The starting design was an 82-residue minibinder set against a peptidyl-prolyl cis-trans isomerase from flowering plants (Mesangiospermae).

Target sequence: MFCPIIFALLAENFRALCTGEMGKSANGKVLHYKGTPFHRIIPGFMIQGGDIVSGDGRGNQSTYGGTFRDENFKLKHSHAGVVSMVNLGPDSNGSQFFITTIKASWLDGQHVVFGKVIEGMDTVYAIEGGAGTYSGKPRKKVIIADSGEIPKSKWEDESQTSGSYNSSSTF

Starting binder: QNLKPFRLSLKPRMLLDPDDDEDGDDVEPAIDEDGKKVRWKRLRMVIEVPANISREEAERITRELAKTNPKAARSFRRNFLQ

Predicted complex (target, then binder):
Amino acid sequence: MFCPIIFALLAENFRALCTGEMGKSANGKVLHYKGTPFHRIIPGFMIQGGDIVSGDGRGNQSTYGGTFRDENFKLKHSHAGVVSMVNLGPDSNGSQFFITTIKASWLDGQHVVFGKVIEGMDTVYAIEGGAGTYSGKPRKKVIIADSGEIPKSKWEDESQTSGSYNSSSTF
Amino acid sequence: QNLKPFRLSLKPRMLLDPDDDEDGDDVEPAIDEDGKKVRWKRLRMVIEVPANISREEAERITRELAKTNPKAARSFRRNFLQ
């Protein structure tokens, strides 16, 4: 147990996919979450999206051209609003992610948790209830219409969430 | 402790027509049971970055990124070393 450099590759990948700043991959795929769907929505569990390759869960590419390793499993699926990576087994992170709507502790050690929702959890629940199915196939198409990075200059407008929501907490 | 988290925003939208794959700016939102357009608040997320990365380790990660993605290496350096 030691120093956790734990999300440098993952955090930069996710940030760049939100801003779209990397443009297109060598094979012409747009490296941007904008326009991609939440293609799997399971009520009582999570909403899943971010497949920049195919939009249906088959895609497994990152901004780095392929997959990248699990950096660590220090953060847990400890509450609703956890942001975690989808994968195809160990060391296979690409671009897909999910946002939990419950505590999902059975996923601990298998999926890298790297963030949390600090505003708009009502939207996550609305997606879950409005488009989710038990099979996970959405009954309504839900896309990421826009995405980006929030400049630190605008964080002051959100200061009410900085104290309790910025801490890395697990059960 | 020295690492700076990212705050990111996603704007989800439920589509009126599931076959509509036009530009997101022009896509019609779905209609709720009251006949109103479905308009959701943005999601805002903080990306957790552990506080304990040393400068030496940040430099190592930067060199690793630079081998495969120089733009990401510059972004990482900007966010974690400067």

The binder's first strand paired with the target between Lys141 and Ile150, its third strand paired between target Phe114 and Glu119, and its helices rested nearby. All structures and binding outcomes here were computed predictions, with nothing measured experimentally. Substituted residues are always the binder's, and their contact partners the target's.

## Step 1: Lys4, Pro5, Phe6

Aspartate went in place of Lys4, glutamate in place of Pro5 and asparagine in place of Phe6. Lys4 had grazed Lys152, Pro5 had grazed Trp155, and Phe6 had rested against Ala11 and Arg15. The modelled interface improved greatly, and this became the current lead.

Asp4 formed a salt bridge with Lys152, Glu5 lay against Trp155, and Asn6 made only glancing contact. The third strand slipped by two residues, so binder Val46 now paired with Ile118 and Glu119, and binder Glu48 with Lys116. This register probably fitted better, though the substitutions share the credit.

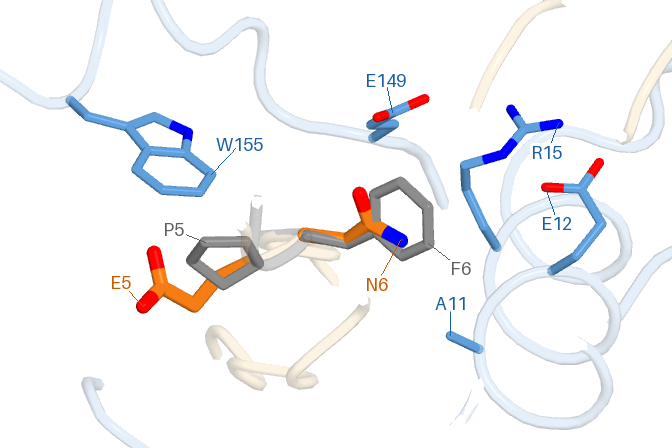
Asn6 and Glu5 near target Ala11, Arg15 and Trp155, with old side chains gray, new ones orange and target residues blue. Throughout, dashed lines are the polar contacts of just the one model drawn; the text goes by what most predictions agree on, which may be fewer bonds.

## Step 2: Pro12

Isoleucine in place of Pro12, which touched Phe38, Thr123 and Ile127, was predicted to be neutral. It kept Phe38 and Ile127, suggesting that either nonpolar side chain suited this patch.

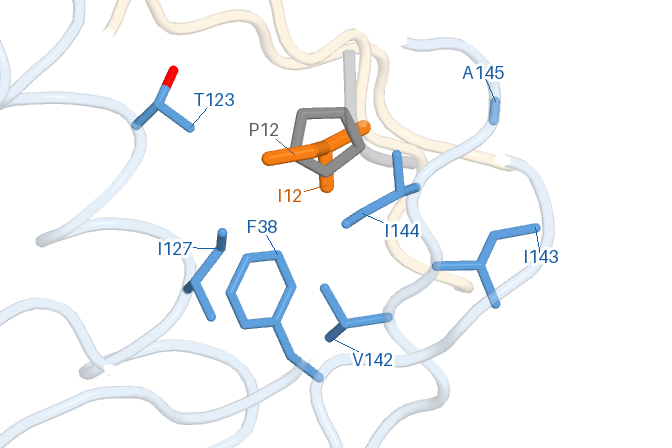
Isoleucine at 12 among target Phe38, Thr123 and Ile127.

## Step 3: Asn52

Serine went in place of Asn52, a loop residue skimming Ile5, Ile6 and Phe7. The modelled interface held steady. Serine stayed equally peripheral, so little was presumably at stake.

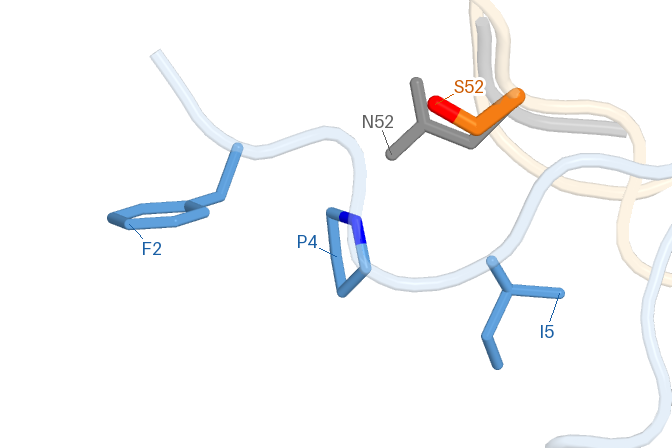
Serine at 52 near target Phe2, Pro4 and Ile5.

## Step 4: Ile61

Alanine in place of Ile61, which met Leu9 from the first helix, was predicted to be neutral. Alanine still reached Leu9. Binder Glu64 gained a salt bridge to Arg69 while binder Ser75 lost hydrogen bonds, perhaps an even trade.

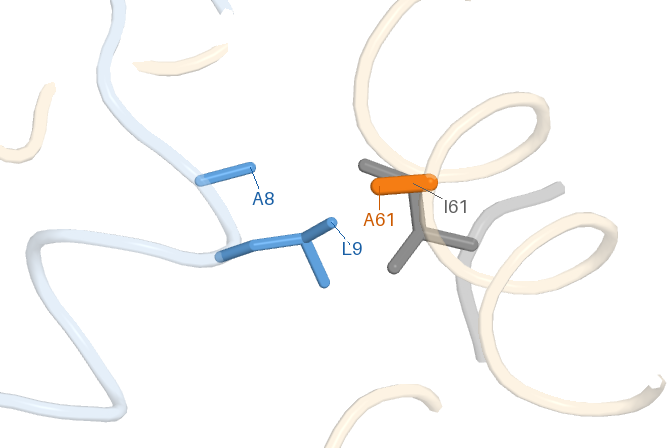
Alanine at 61 beside target Ala8 and Leu9.

## Step 5: Val49

Tryptophan went in place of Val49, a third-strand residue nestled against Ala11, Phe14 and Phe114. The modelled interface deteriorated sharply. Tryptophan kept only Ala11, probably because its ring was too large to settle against the phenylalanines.

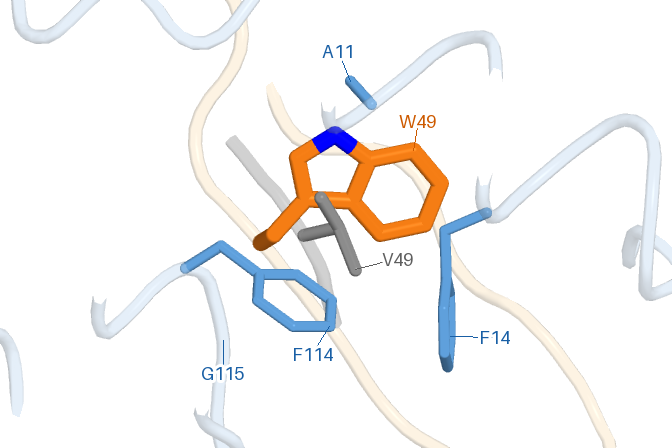
Tryptophan at 49 with target Ala11, Phe14 and Phe114.

## Step 6: Arg7, Pro12, Asp17

Tyrosines went in place of Arg7, Pro12 and Asp17. Arg7 had lain across Ile118, Ile150 and Trp155, Pro12 had occupied the Phe38 patch, and Asp17 had brushed Lys140. The combination was predicted to be strongly deleterious.

The binder shifted: Tyr7 lost steady contact, Tyr12 moved to Phe14 and Arg15, which binder Leu8 vacated, and Tyr17 met Ala145. The added bulk may have forced the first strand out of register.

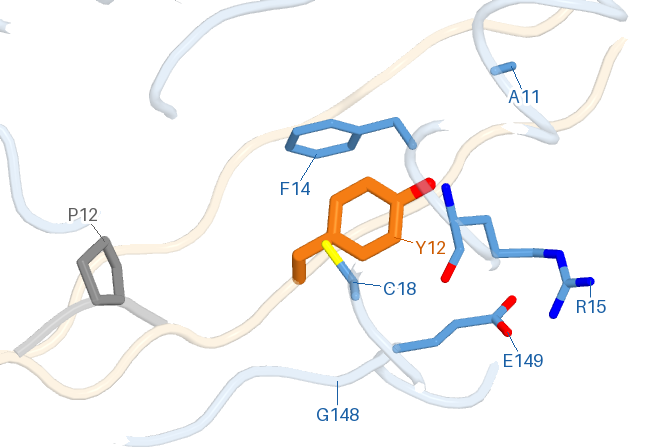
Tyrosine at 12 near target Phe14, Arg15 and Cys18, with the binders superimposed.

## Step 7: Ser9, Val46, Asn52

This step put glutamate in place of Ser9, lysine in place of Val46 and arginine in place of the peripheral Asn52. Ser9 had paired with Gly148, and Val46 with Ile118 and Glu119. The modelled interface was essentially unchanged.

The backbone pairing survived, Arg52 touched Pro4, and Lys46 added salt bridges to Glu119 and Glu158. Such bridges may earn little where water competes for the charges.

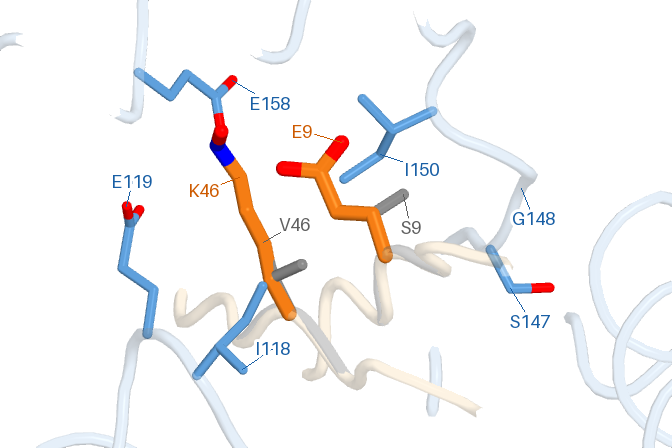
Lysine at 46 and glutamate at 9 near target Glu119, Gly148 and Glu158.

## Step 8: Arg44, Val46, Ile53

Tyrosine went in place of Arg44, arginine in place of Val46 and alanine in place of Ile53. Arg44 had bridged to Glu119, Val46 had covered Ile118 and Ile150, and Ile53 had touched Ile6 and Ala8. The set was predicted to be severely deleterious, and the binder could not be placed reliably. Losing a salt bridge and nonpolar packing together may explain this.

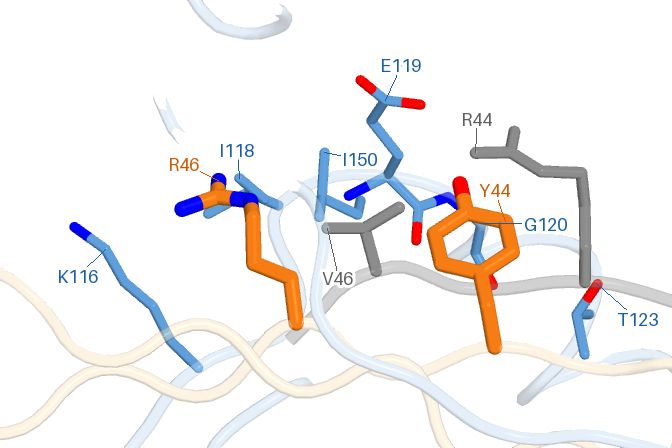
Tyrosine at 44 and arginine at 46, overlaid on the earlier pose near target Ile118 and Glu119.

## Step 9: Ile47

Valine in place of Ile47, which contacted Phe14 and Val83, left the modelled interface much as it was. Both contacts persisted, so the missing methyl group seemed dispensable.

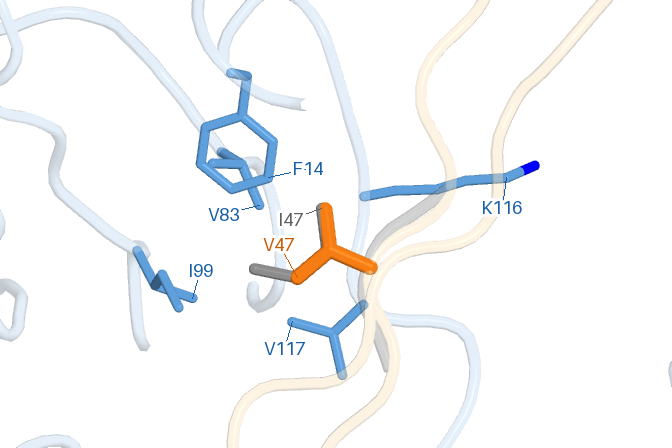
Valine at 47 beside target Phe14 and Val83.

## Step 10: Leu8, Glu48, Pro50

Glutamines went in place of Leu8 and Glu48, and valine in place of Pro50. Leu8 had sat against Phe14, Arg15, Cys18 and Glu149, Glu48 had paired with Lys116, and Pro50 had touched Ile5 and Phe7. The modelled interface deteriorated greatly, leaving no dependable placement. A polar amide in Leu8's largely nonpolar site was a plausible cause, though never tested alone.

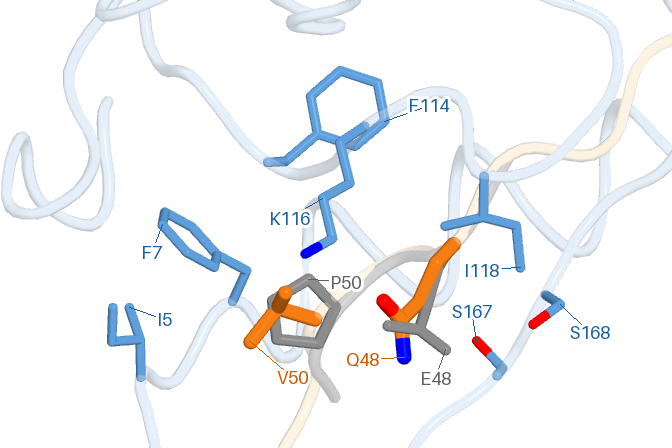
Valine at 50 and glutamine at 48 near target Ile5, Phe7 and Lys116.

## Step 11: Asn2, Asp20, Glu48

Aspartate went in place of Asn2, glutamate in place of Asp20 and alanine in place of Glu48. Asn2 had no lasting partner, Asp20 had bridged to Lys140, and Glu48 had paired with Lys116 while touching Ile118. Together they were predicted to be strongly deleterious.

The Lys140 bridge vanished, and Ala48 paired with Phe114, suggesting that the third strand had slipped back to its starting register.

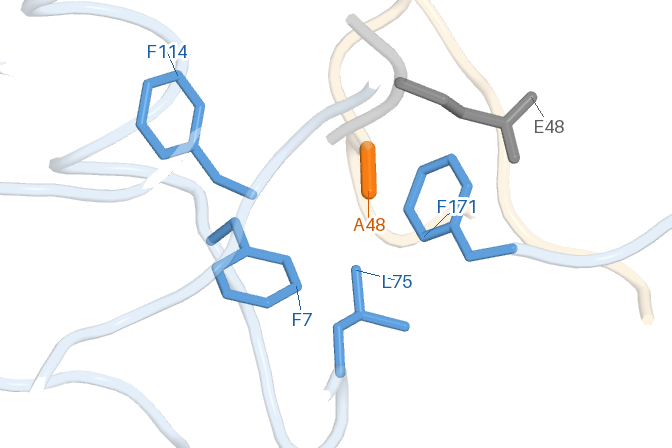
Alanine at 48 near target Phe7, Phe114 and Phe171, with the binders superimposed.

## Step 12: Arg7

Valine in place of Arg7, which lay across Ile118, Ile150 and Trp155, was predicted to be neutral. Valine gave up Ile118 but kept the other contacts and the backbone hydrogen bonding to Ile150, which apparently mattered more than charge.

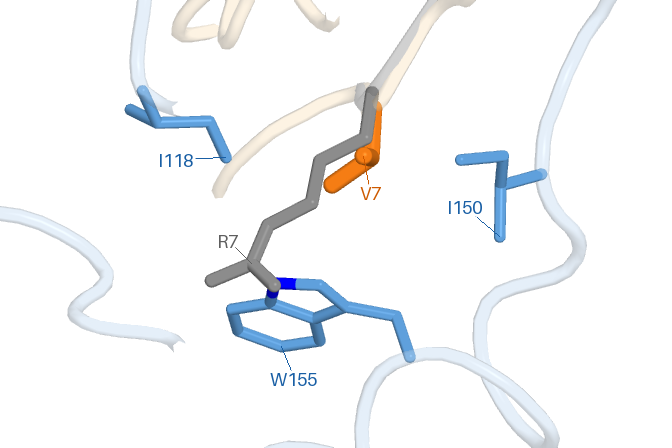
Valine at 7 with target Ile118, Ile150 and Trp155.

## Step 13: Leu10, Asp17, Val49

This step put glutamine in place of Leu10, alanine in place of Asp17 and lysine in place of Val49. Leu10 had touched Phe97, Asp17 had skimmed Lys140, and Val49 had filled the site by Phe14 and Phe114. The modelled interface deteriorated severely, and the binder's position became uncertain. Polar groups at two hydrophobic sites were the likely trouble.

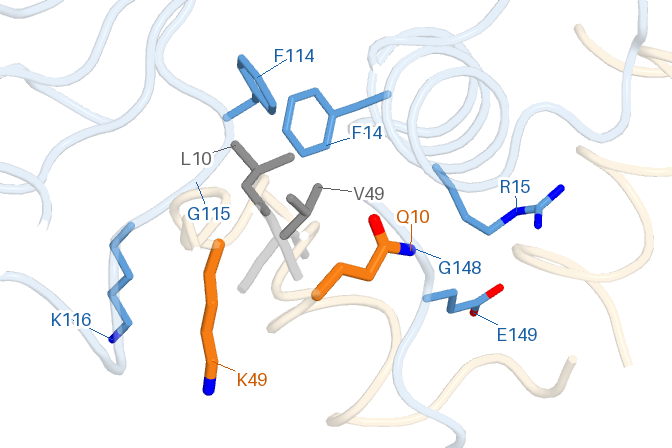
Glutamine at 10 and lysine at 49, overlaid on the earlier pose with target Phe14, Phe114 and Gly148.

## Step 14: Leu15, Ile47, Glu48

Isoleucine went in place of Leu15, methionine in place of Ile47 and lysine in place of Glu48. Leu15 had paired with Lys141 and Glu48 with Lys116, while Ile47 had contacted Phe14 and Val83. The predicted effect was strongly deleterious.

Ile15 kept its pairing, but Met47 moved toward Ala11 and Phe114, and Lys48 paired with Phe114. Again the starting register seemed to return, with no single substitution clearly responsible.

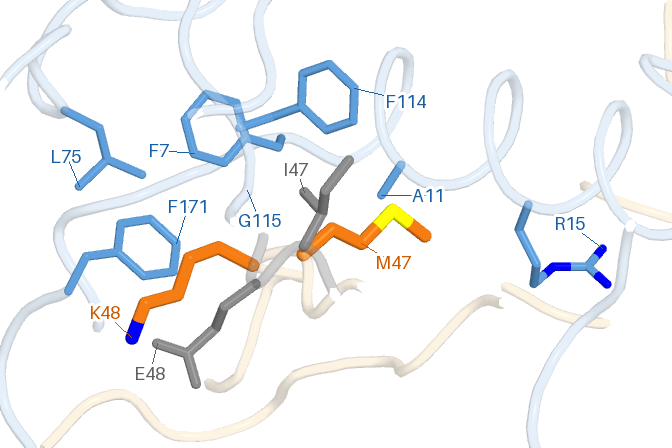
Methionine at 47 and lysine at 48 near target Phe7, Ala11 and Phe114, with the binders superimposed.

## Step 15: Asn79

Glutamine went in place of Asn79, which hydrogen-bonded to Glu12 from the second helix. The substitution was predicted to be beneficial and was carried into the current lead.

Gln79 both hydrogen-bonded to Arg15 and lay against it, probably thanks to its extra methylene. Binder Ser75 gave up its bonds to Arg15 and Glu21 and settled against Met22.

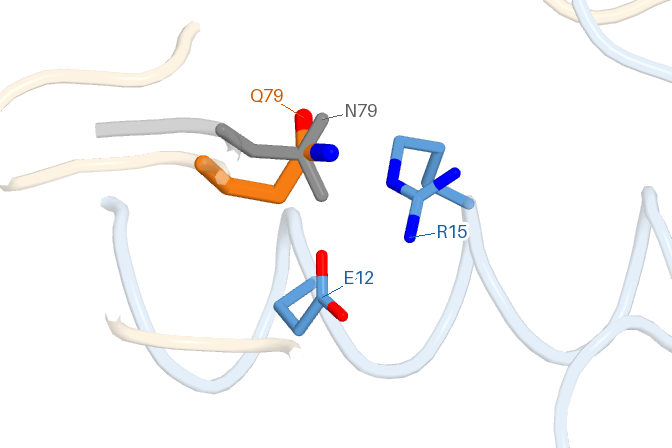
Glutamine at 79 with target Glu12 and Arg15.

## Step 16: Asn6

With isoleucine in place of Asn6, which only grazed Ala11, Arg15, Glu149 and Trp155, the modelled interface deteriorated sharply.

Isoleucine pressed against Ala11 and Arg15 as the original phenylalanine had. The binder shifted, several starting contacts returned, and binder Asp20 lost its bridge to Lys140. A hydrophobic side chain here apparently favored the starting arrangement.

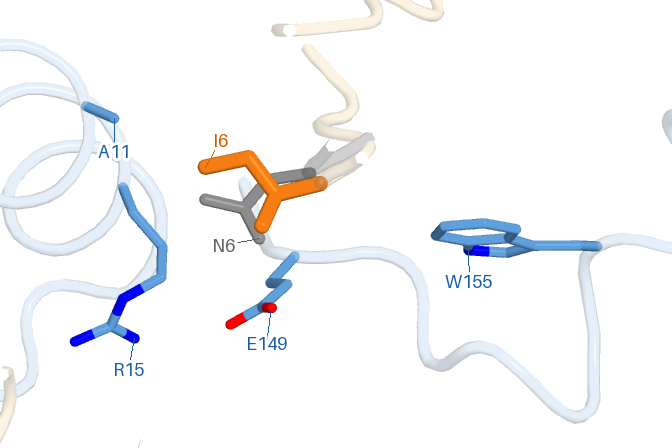
Isoleucine at 6 near target Ala11, Arg15 and Trp155.

## Step 17: Arg7, Lys11, Ile47

Glutamine went in place of Arg7, arginine in place of Lys11 and valine in place of Ile47. Arg7 had paired with Ile150, Lys11 had paired with Ala145 and Asp146, and Ile47 had touched Phe14 and Val83. The set was predicted to be highly deleterious.

The binder moved, Gln7 and Arg11 lost steady contact, and Val47 kept only Phe14. Since valine alone had been tolerated earlier, suspicion fell on the first strand, though the contacts did not explain why such mild changes dislodged it.

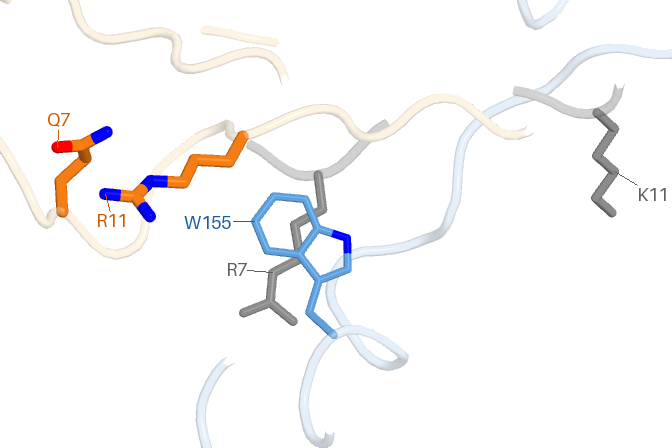
Glutamine at 7 and arginine at 11 with target Trp155, the binders superimposed.

## Step 18: Asn6, Ile53, Ala72

Glutamate went in place of the lightly engaged Asn6, and serines in place of Ile53 and Ala72. Ile53 had rested on target Ile6 and Ala8, and Ala72 had brushed Met22 and Tyr64. The modelled interface stayed about level.

Ser53 loosened its contacts, Ser72 met Tyr64, and Glu6 lay against Ala11 and Arg15 despite nearby target Glu12. Hydrophobicity at position 6 therefore seemed more troublesome than contact itself.

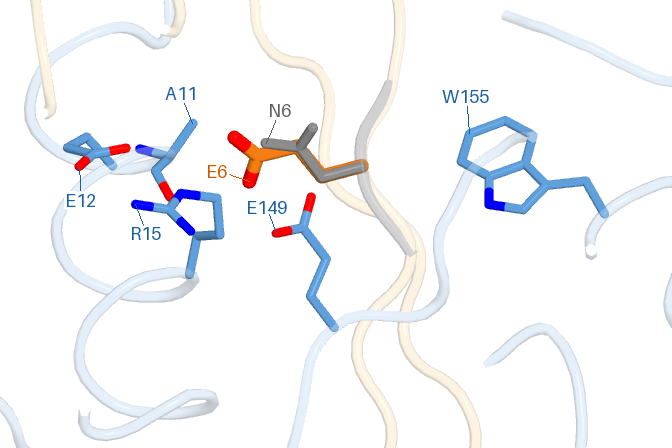
Glutamate at 6 near target Ala11, Glu12 and Arg15.

## What the target wants

The best design came from step 15 and carried Asp4, Glu5, Asn6 and Gln79. Its interface was confidently modelled and predicted to be far better than the start.

Final binder: QNLDENRLSLKPRMLLDPDDDEDGDDVEPAIDEDGKKVRWKRLRMVIEVPANISREEAERITRELAKTNPKAARSFRRQFLQ

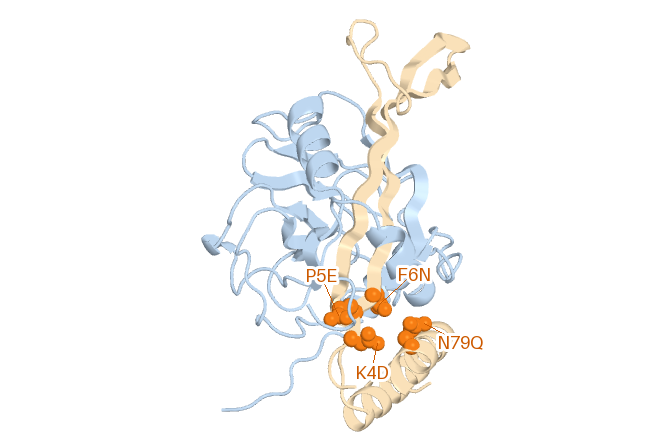
The final complex, with the target pale blue, the binder pale orange and the substituted side chains as orange spheres.

The predictions favored two binder strands held in register: positions 7 to 15 along target Ile150 to Lys141, and positions 46 and 48 against target Glu119, Ile118 and Lys116. Modest nonpolar side chains at binder 8, 10, 12, 47 and 49 met the hydrophobic surface around target Phe14, Phe38, Phe97 and Phe114. Positions 7, 9 and 46, paired through their backbones, accepted some changes of charge.

Around that core, the predictions favored a polar residue at 6, in company with acidic ones at 4 and 5, and glutamine at 79 reaching target Arg15. They disfavored a bulky ring at 49 and a hydrophobic residue at 6. Combined substitutions also argued, less directly, against polar groups at 8, 10 and 49, and against changes that shifted either strand's register.